# Side-chain changes in an antibody Fv against a Kytococcus nucleotidyl transferase domain

The target is a polymerase nucleotidyl transferase domain-containing protein from Kytococcus.

Target sequence: MLHTTPGRALARHRSELIALLARHGMTNPRVFGSVARREDVPGSDLDVLVDVTPQIDLLDLIDAAEEAEALLEVPVELVASRALRPGHEILRTAVAL

Starting Fv, numbered sequentially along each chain: VH: QVQLVQSGAEVKKPGSSVKVSCKASGGSIRKQIISWVRQAPGQGLEWMGWILPAYGAKNYAQKFQGRVIITADESSNTAYMELNSLKSEDTAVYYCAKYQDYSSSSSSSNRVLVLAIWGQGTMVTVSS VL: DIVLTQTPLSLPVSLGDQASISCRSSQSLVLSNGGNNLHWYLQKPGQSPKLLIYKASNRFSGVPDRFSGSGSGTDFTLKISRVEAEDLGVYFCSQTDRTLRATFGAGTKLELK

Predicted structure:
Amino acid sequence: MLHTTPGRALARHRSELIALLARHGMTNPRVFGSVARREDVPGSDLDVLVDVTPQIDLLDLIDAAEEAEALLEVPVELVASRALRPGHEILRTAVAL
Amino acid sequence: QVQLVQSGAEVKKPGSSVKVSCKASGGSIRKQIISWVRQAPGQGLEWMGWILPAYGAKNYAQKFQGRVIITADESSNTAYMELNSLKSEDTAVYYCAKYQDYSSSSSSSNRVLVLAIWGQGTMVTVSS
Amino acid sequence: DIVLTQTPLSLPVSLGDQASISCRSSQSLVLSNGGNNLHWYLQKPGQSPKLLIYKASNRFSGVPDRFSGSGSGTDFTLKISRVEAEDLGVYFCSQTDRTLRATFGAGTKLELK
Repeated sequence: MLHTTPGRALARHRSELIALLARHGMTNPRVFGSVARREDVPGSDLDVLVDVTPQIDLLDLIDAAEEAEALLEVPVELVASRALRPGHEILRTAVAL
Repeated sequence: QVQLVQSGAEVKKPGSSVKVSCKASGGSIRKQIISWVRQAPGQGLEWMGWILPAYGAKNYAQKFQGRVIITADESSNTAYMELNSLKSEDTAVYYCAKYQDYSSSSSSSNRVLVLAIWGQGTMVTVSS
Repeated sequence: DIVLTQTPLSLPVSLGDQASISCRSSQSLVLSNGGNNLHWYLQKPGQSPKLLIYKASNRFSGVPDRFSGSGSGTDFTLKISRVEAEDLGVYFCSQTDRTLRATFGAGTKLELK
């Protein structure tokens, strides 16, 4: 059983995660949810908001999330910014990596 | 161990709408891809669309574009399918089903998502 | 779009018979790792479809070994070595494309003579 929070895992692997996302065509990574609020606990998700080009589809997001989960050993969710309406709370409160 | 339980049978008149619910237990639907598939009496299976609640992502079959609305309510752990402007040919059993990932690697070119978990079905009869 | 063509559409059998059902895809279903993105379901009368075989040849949990799937590329076969009464129903092949659209064959009804 892992005792690491997503925030601590992110701190250890920040540059590796950014490079991983870039290899998948995903840019401008930001965190939201419990990690952004510093409320994350073991078992929490790492929620990451990214920008993608039109060629990047849902399967690409799922693939990148699985690779990130392997890297960080915590659950990872990737959300494309274009999936959110303008003014969405996540867009306004997400914190840059 | 996710299980899907659907709302009960409905009888509708042409021109009306129906909204079928699909409640998940044993796990959250937030990160699950839920599809709707229908089957007219004596006919095959017809995919209607899917939703992934965590991403706010949806996709509809072209045949149903403009008539179908698929939604999810994470607080009740329930997905919904609404079909508008009903016609007699919409008489069918409507299933919700969940994709399961049977991929052997993390590459998207090798990803295999299979509709493995099905609800019990909801009969919708459209008659005048 | 990918079209799945099943033959036969109706397969009358006696209990104990061998049965063979064919599914042909309009496009290759081979993955880059050599696997095949083709699945089989059984729908018994009055029930929802149940997954039987995934990735052409893998039996789903609890599926008896009298069921076997084979084939590659565009041509796939489901075989039942000795048909039992519980095997009666409609068999569908299926695939899910990159946009997660599922497509299904028209079905093969396995029924008693």

Nothing here was measured in an experiment: all structures and binding outcomes are computational predictions.

## VH Y55V and VL R98S

The mutant combining VH Y55V and VL R98S ranks lower than the starting design, which remains the reference.

In the reference, VH Y55 of CDR-H2 lies against target L58 and L61 on a helix and E77, L78 and V79 on a strand, and hydrogen-bonds to the L78 backbone. VL R98 of CDR-L3 forms salt bridges with target D57 and D60 and rests on L59. Valine has neither the reach nor the hydroxyl of tyrosine, and serine is short and uncharged. Either loss could matter, but the mutant cannot be placed reliably on the target, so its contacts are unknown.

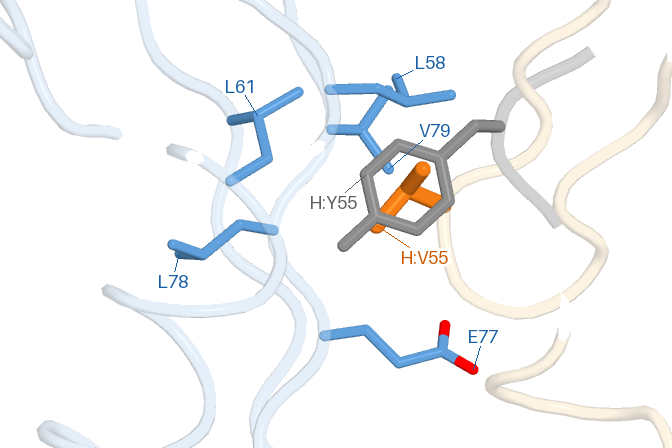
VH Y55V near target L58, L61, E77, L78 and V79, with the old side chain in gray, the new one in orange and target residues in blue. The close-ups each come from a single predicted structure, whose polar contacts are dashed; some don't hold up in repeat predictions, and the text doesn't count them.

## VH R111P and VL L100V

With VH R111P and VL L100V, computed binding goes down, and neither change is kept.

VH R111 in CDR-H3 uses both parts of an arginine: its hydrocarbon stem touches target L59 and I62, while its charged tip pairs with D63 and E66. VL L100 also contacts L59. Proline removes the charge and restricts the backbone, and valine is a carbon shorter than leucine. The model finds no dependable binding position, leaving loop distortion and poorer coverage of L59 as possible explanations.

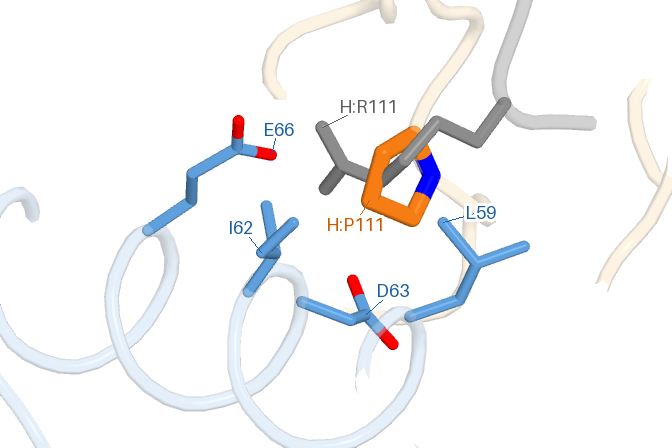
VH R111P with target L59, I62, D63 and E66.

## VH R30L, VH S108A and VL R98Y

The modelled interaction gets weaker when VH R30L, VH S108A and VL R98Y are made together. The reference stands.

All three original residues meet acidic groups. VH R30 in CDR-H1 pairs with target E77, and VL R98 with D57 and D60. VH S108 in CDR-H3 sits against target L59 and D63 and hydrogen-bonds to D60 and D63, the latter also through its backbone. The replacements remove two positive charges and the serine hydroxyl. Poorer charge complementarity is a reasonable inference, although the mutant's placement is uncertain and no single change can be blamed.

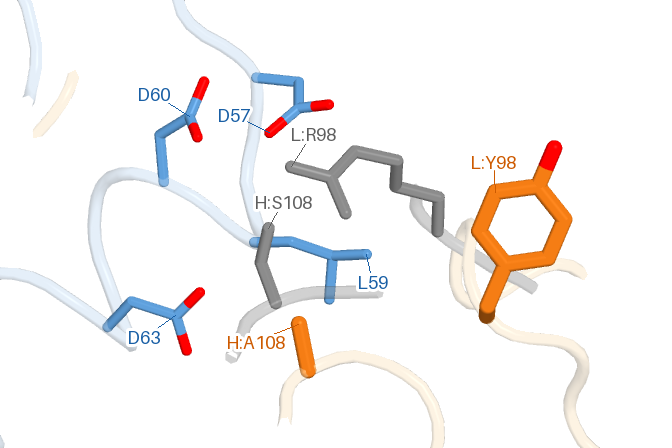
VH S108A and VL R98Y beside target D57, L59, D60 and D63.

## VH Y55D and VL L100N

Pairing VH Y55D with VL L100N gives a lower-ranking mutant, which is set aside.

Both changes put small polar groups where larger side chains cover target leucines: L58, L61 and L78 for VH Y55, and L59 for VL L100. Polar groups are costly to bury without partners, and the aspartate would also bring negative charge close to target E77. These are chemical expectations, since no trustworthy arrangement of the complex emerges.

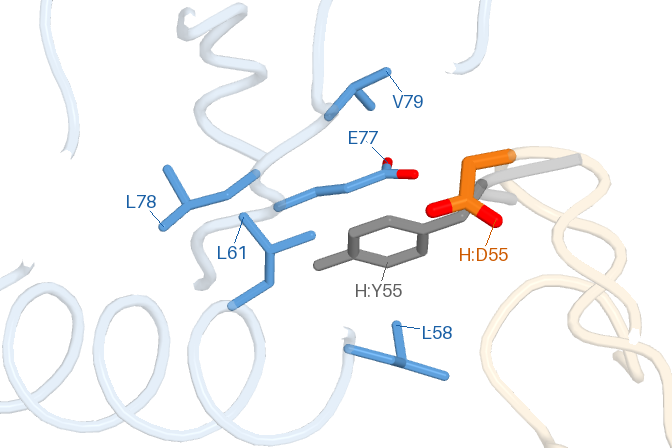
VH Y55D laid onto the reference pose, with target L58, L61, E77, L78 and V79.

## VL N33D

VL N33D leaves computed binding about level, and the reference is retained.

Neither asparagine nor aspartate at this CDR-L1 position keeps a contact with the target, so the added charge is probably too remote to matter. Elsewhere, the salt bridge between VH K31 and target D45 disappears without evident cost.

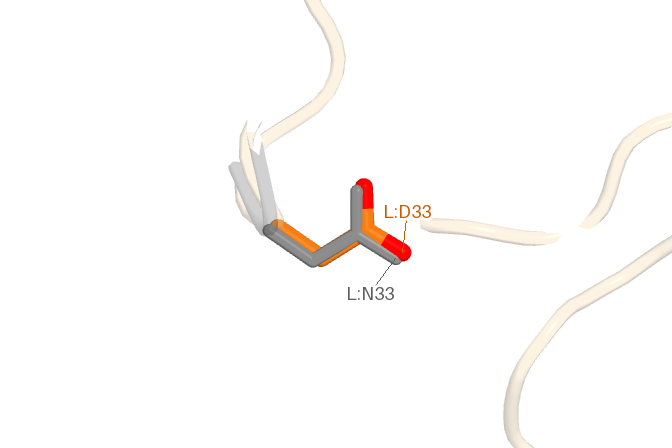
VL N33D, with the old binder laid onto the new pose and no target residue near enough to draw.

## VH S109R and VL T96N

The mutant carrying VH S109R and VL T96N ranks far higher and becomes the reference.

The serine at VH 109, in CDR-H3, has no lasting contact with the target. Arginine reaches target D60, lying against it and forming a salt bridge. VL 96 in CDR-L3 stays clear of the target as either threonine or asparagine. Meanwhile, VH K31 trades its salt bridge with target D45 for one with E69, and VH R111 loses touch with I62.

A long cation suits this acidic helix, so the arginine is the more obvious explanation. Neither change is tested alone, however, and the VL asparagine could act indirectly through loop shape.

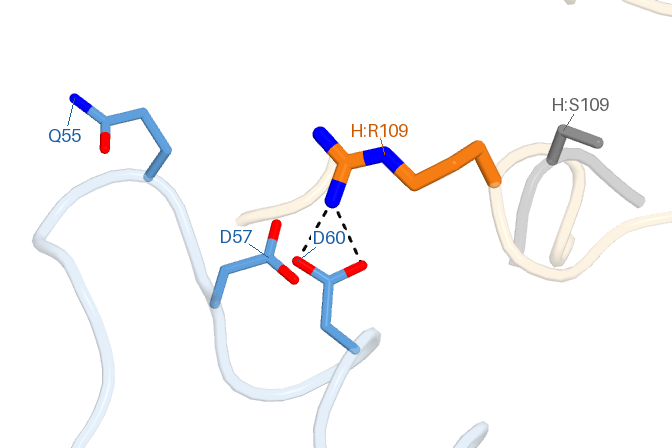
VH S109R with target Q55, D57 and D60.

## VH R30M and VH Y55H

Computed binding falls with VH R30M and VH Y55H, so both are discarded.

In the current reference, VH R30 pairs with target D45 and E77. Methionine is long but neutral and holds no contact there. At VH 55, tyrosine touches target L58 and L78, whereas histidine touches L58, L61 and V79. The smaller ring thus still finds a nonpolar surface. The missing salt bridges are the clearest loss, though the altered ring packing may also contribute.

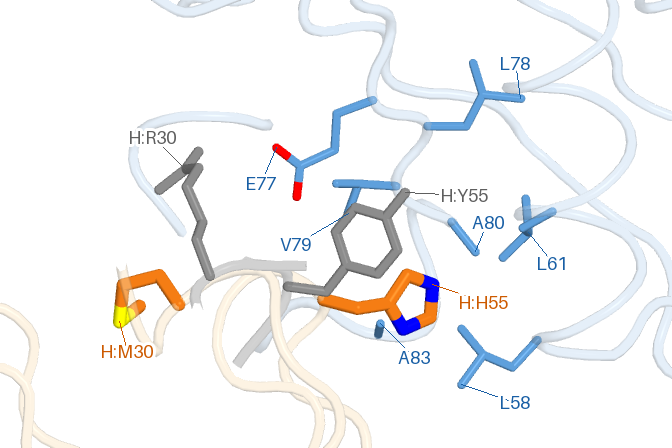
VH Y55H and VH R30M, shown with target L58, L61, E77, L78, V79, A80 and A83.

## VH R30D and VH Y55K

VH R30D with VH Y55K makes the modelled interaction much weaker, and the reference is unchanged.

Aspartate reverses the charge facing target D45 and E77, which should turn attraction into repulsion. Lysine replaces the flat ring against target L58 and L78 with a flexible, charged chain. It might in principle reach E77, but moving the positive charge to VH 55 does not rescue this mutant. The model settles on no convincing complex in which to check these ideas.

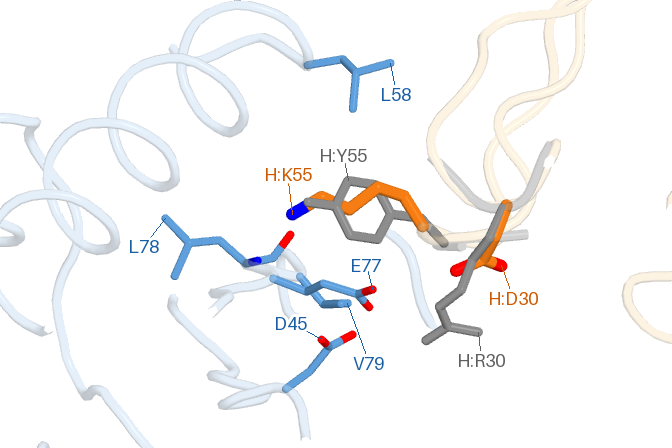
VH Y55K and VH R30D superimposed on the reference pose, with target D45, L58, E77, L78 and V79.

## VH R30I, VH Y55N and VL L100W

A mutant with VH R30I, VH Y55N and VL L100W ranks far below the reference and is dropped.

Isoleucine cannot reproduce the salt bridges of VH R30 with target D45 and E77. Asparagine offers target L58 and L78 less nonpolar surface than tyrosine does. Tryptophan keeps VL 100 hydrophobic but may be too bulky for the space leucine occupies beside target L59. With the binding position unresolved, these effects cannot be separated.

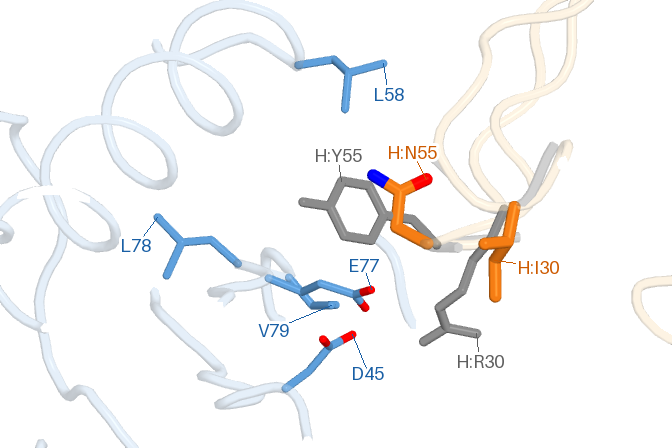
VH Y55N and VH R30I laid onto the reference pose, near target D45, L58, E77, L78 and V79.

## VH G56I

The single change VH G56I sends computed binding sharply up, and this mutant is the new reference.

Glycine at this CDR-H2 position has no side chain and no persistent target contact. Isoleucine fits against target V79 on the strand and L84 in a nearby loop. Its branched hydrocarbon suits both, and burying this extra nonpolar surface is the likely source of the gain.

Nearby contacts also develop: VH R30 gains a salt bridge with target D47, VH K31 gains one with E77, and VH A54 comes to rest on E77. The improvement occurs even though VH R109 loses its salt bridge to target D60, so that pairing appears dispensable here.

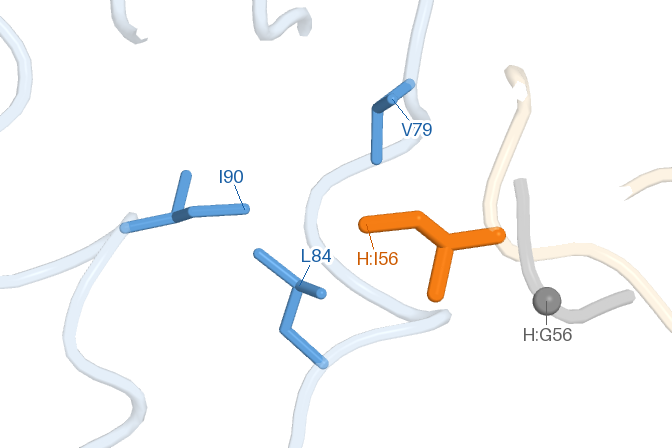
VH G56I with target V79, L84 and I90.

## VH Y55H and VL R98S

Introducing VH Y55H and VL R98S weakens the modelled interaction greatly. The reference keeps its tyrosine and arginine.

VH Y55 now spans target L58, L61 and I62 on the helix and E77 and L78 on the strand. Histidine retains the strand contacts and hydrogen-bonds to the L78 backbone, but leaves the helix. Serine at VL 98 hydrogen-bonds to target D57, in place of arginine's salt bridges with D57 and D60 and its packing on L59. VH K31 also loses its salt bridge to target E77.

VH L52 and VH R111 pick up contacts with target I62 and L59, respectively. These and the new hydrogen bonds apparently fail to make up for the lost packing and charge pairing.

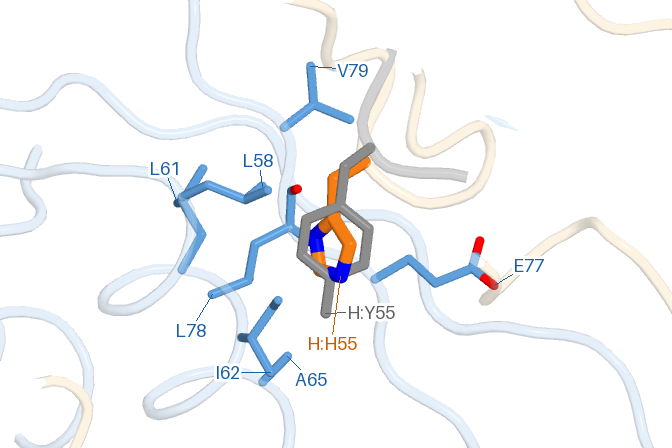
VH Y55H among target L58, L61, I62, A65, E77, L78 and V79.

## VH S104T

VH S104T ranks about the same as the reference and is not adopted.

Threonine keeps the hydroxyl and adds a methyl group, but neither residue engages the target from this part of CDR-H3. The extra carbon presumably has nothing on the target to pack against.

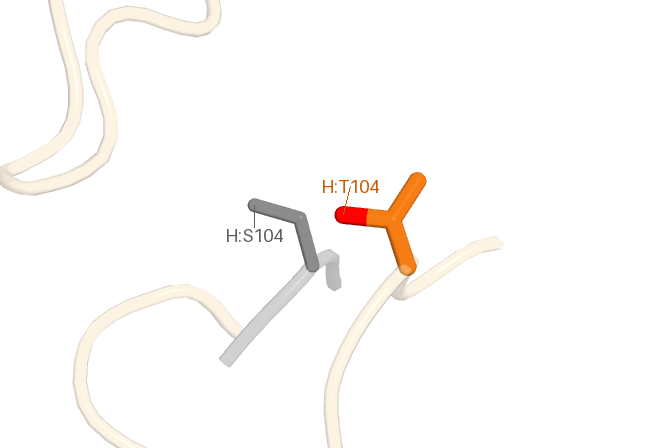
VH S104T, with no target residue close enough to be shown.

## VH S28I, VH I33L and VH S108N

Together, VH S28I, VH I33L and VH S108N strengthen the modelled interaction, and all three pass into the reference.

In CDR-H1, VH 28 remains out of contact. Isoleucine at VH 33 only grazes target L58 and I62, whereas leucine, which branches farther from the backbone, packs against L58. Asparagine at VH 108 gives up the serine's contact with target L59 and its hydrogen bonds to D60 and D63. VH R111 regains target I62, while VH K31 no longer packs against E77.

A better fit around L58 and I62 may explain the gain, but no change is isolated. The serine's hydrogen bonds are evidently not required in this setting.

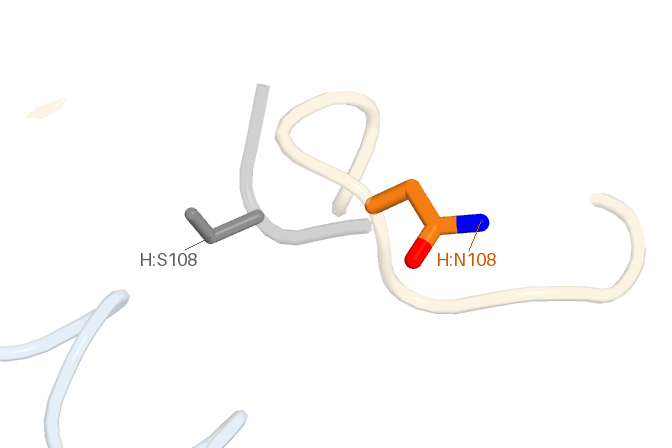
VH S108N, with the old binder overlaid on the new pose and no target residue within drawing range.

## VH L33G

On its own, VH L33G lowers computed binding, so leucine stays.

Glycine removes the contact with target L58, and the interface shifts. VH Y55 comes away from target E77 and L78, and VH R30 loses D47. VH A57 now touches L58, while VH R109 pairs with target D57 and hydrogen-bonds to the backbone of target Q55. The leucine therefore seems both to cover L58 and to help seat neighbouring residues. This shows the value of a side chain here, without establishing that leucine beats isoleucine.

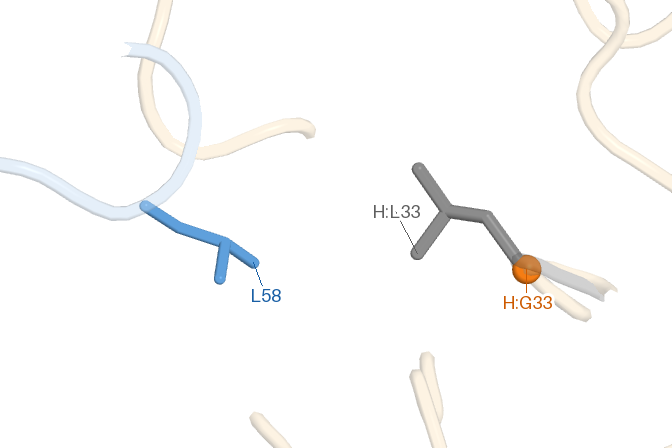
VH L33G next to target L58.

## VH R111H

With VH R111H, the modelled interaction is essentially unchanged, and the reference keeps arginine.

Arginine touches target I62 and forms salt bridges with D63 and E66. Histidine instead lies against L59 and D63 and hydrogen-bonds to D63. One set of contacts seems to substitute for the other. The earlier result with proline, obtained alongside VL L100V, therefore cannot be read as a requirement for positive charge at VH 111.

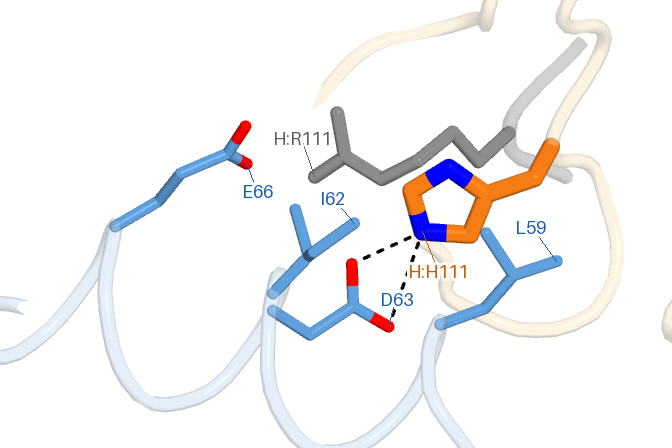
VH R111H alongside target L59, I62, D63 and E66.

## The resulting Fv

The best design carries VH S28I, I33L, G56I, S108N and S109R, together with VL T96N. It ranks far above the starting design, and its interface is predicted with confidence.

Final sequence: VH: QVQLVQSGAEVKKPGSSVKVSCKASGGIIRKQLISWVRQAPGQGLEWMGWILPAYIAKNYAQKFQGRVIITADESSNTAYMELNSLKSEDTAVYYCAKYQDYSSSSSNRNRVLVLAIWGQGTMVTVSS VL: DIVLTQTPLSLPVSLGDQASISCRSSQSLVLSNGGNNLHWYLQKPGQSPKLLIYKASNRFSGVPDRFSGSGSGTDFTLKISRVEAEDLGVYFCSQNDRTLRATFGAGTKLELK

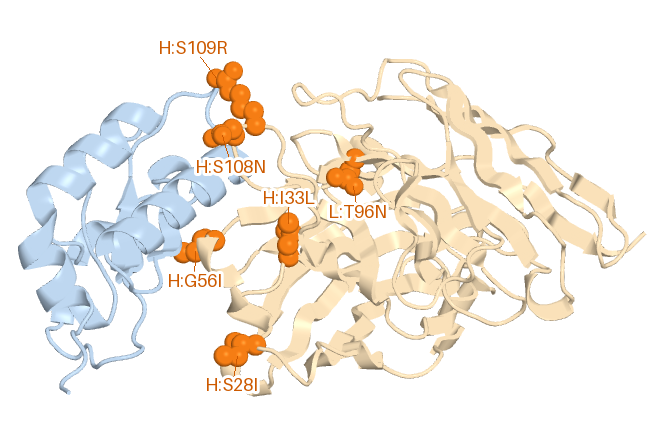
The whole final complex, with the target in pale blue, the Fv in pale orange and side chains that differ from the start as orange spheres.

## What this target asks of a binder

The predictions favor a hydrophobic centre spanning the target's helix and strand. VH L33, W50 and L52 gather around target L58, the large ring of VH Y55 reaches from L58, L61 and I62 across to E77 and L78, and VL L100 covers L59. An aliphatic side chain at VH 56, against target V79 and L84, gives the clearest gain from a single change.

Around this centre, they favor long, positive side chains. VH R30 meets target D45, D47 and E77, VH K31 meets D45 and E77, and VL R98 meets D57 and D60. VH 111 accepts arginine or histidine against the helix near target D63. VH R109 arrives with a large gain but has no steady contact in the final complex. VH D101 lies near the like-charged target E66, a possible liability that remains untested.

The predictions disfavor stripping the side chain from VH 33. They also disfavor every mutant that replaces VH R30, VH Y55, VL R98 or VL L100, although these are always changed in combination, so their individual weights are uncertain. Small changes at positions out of contact, such as VH 104 and VL 33, make little predicted difference.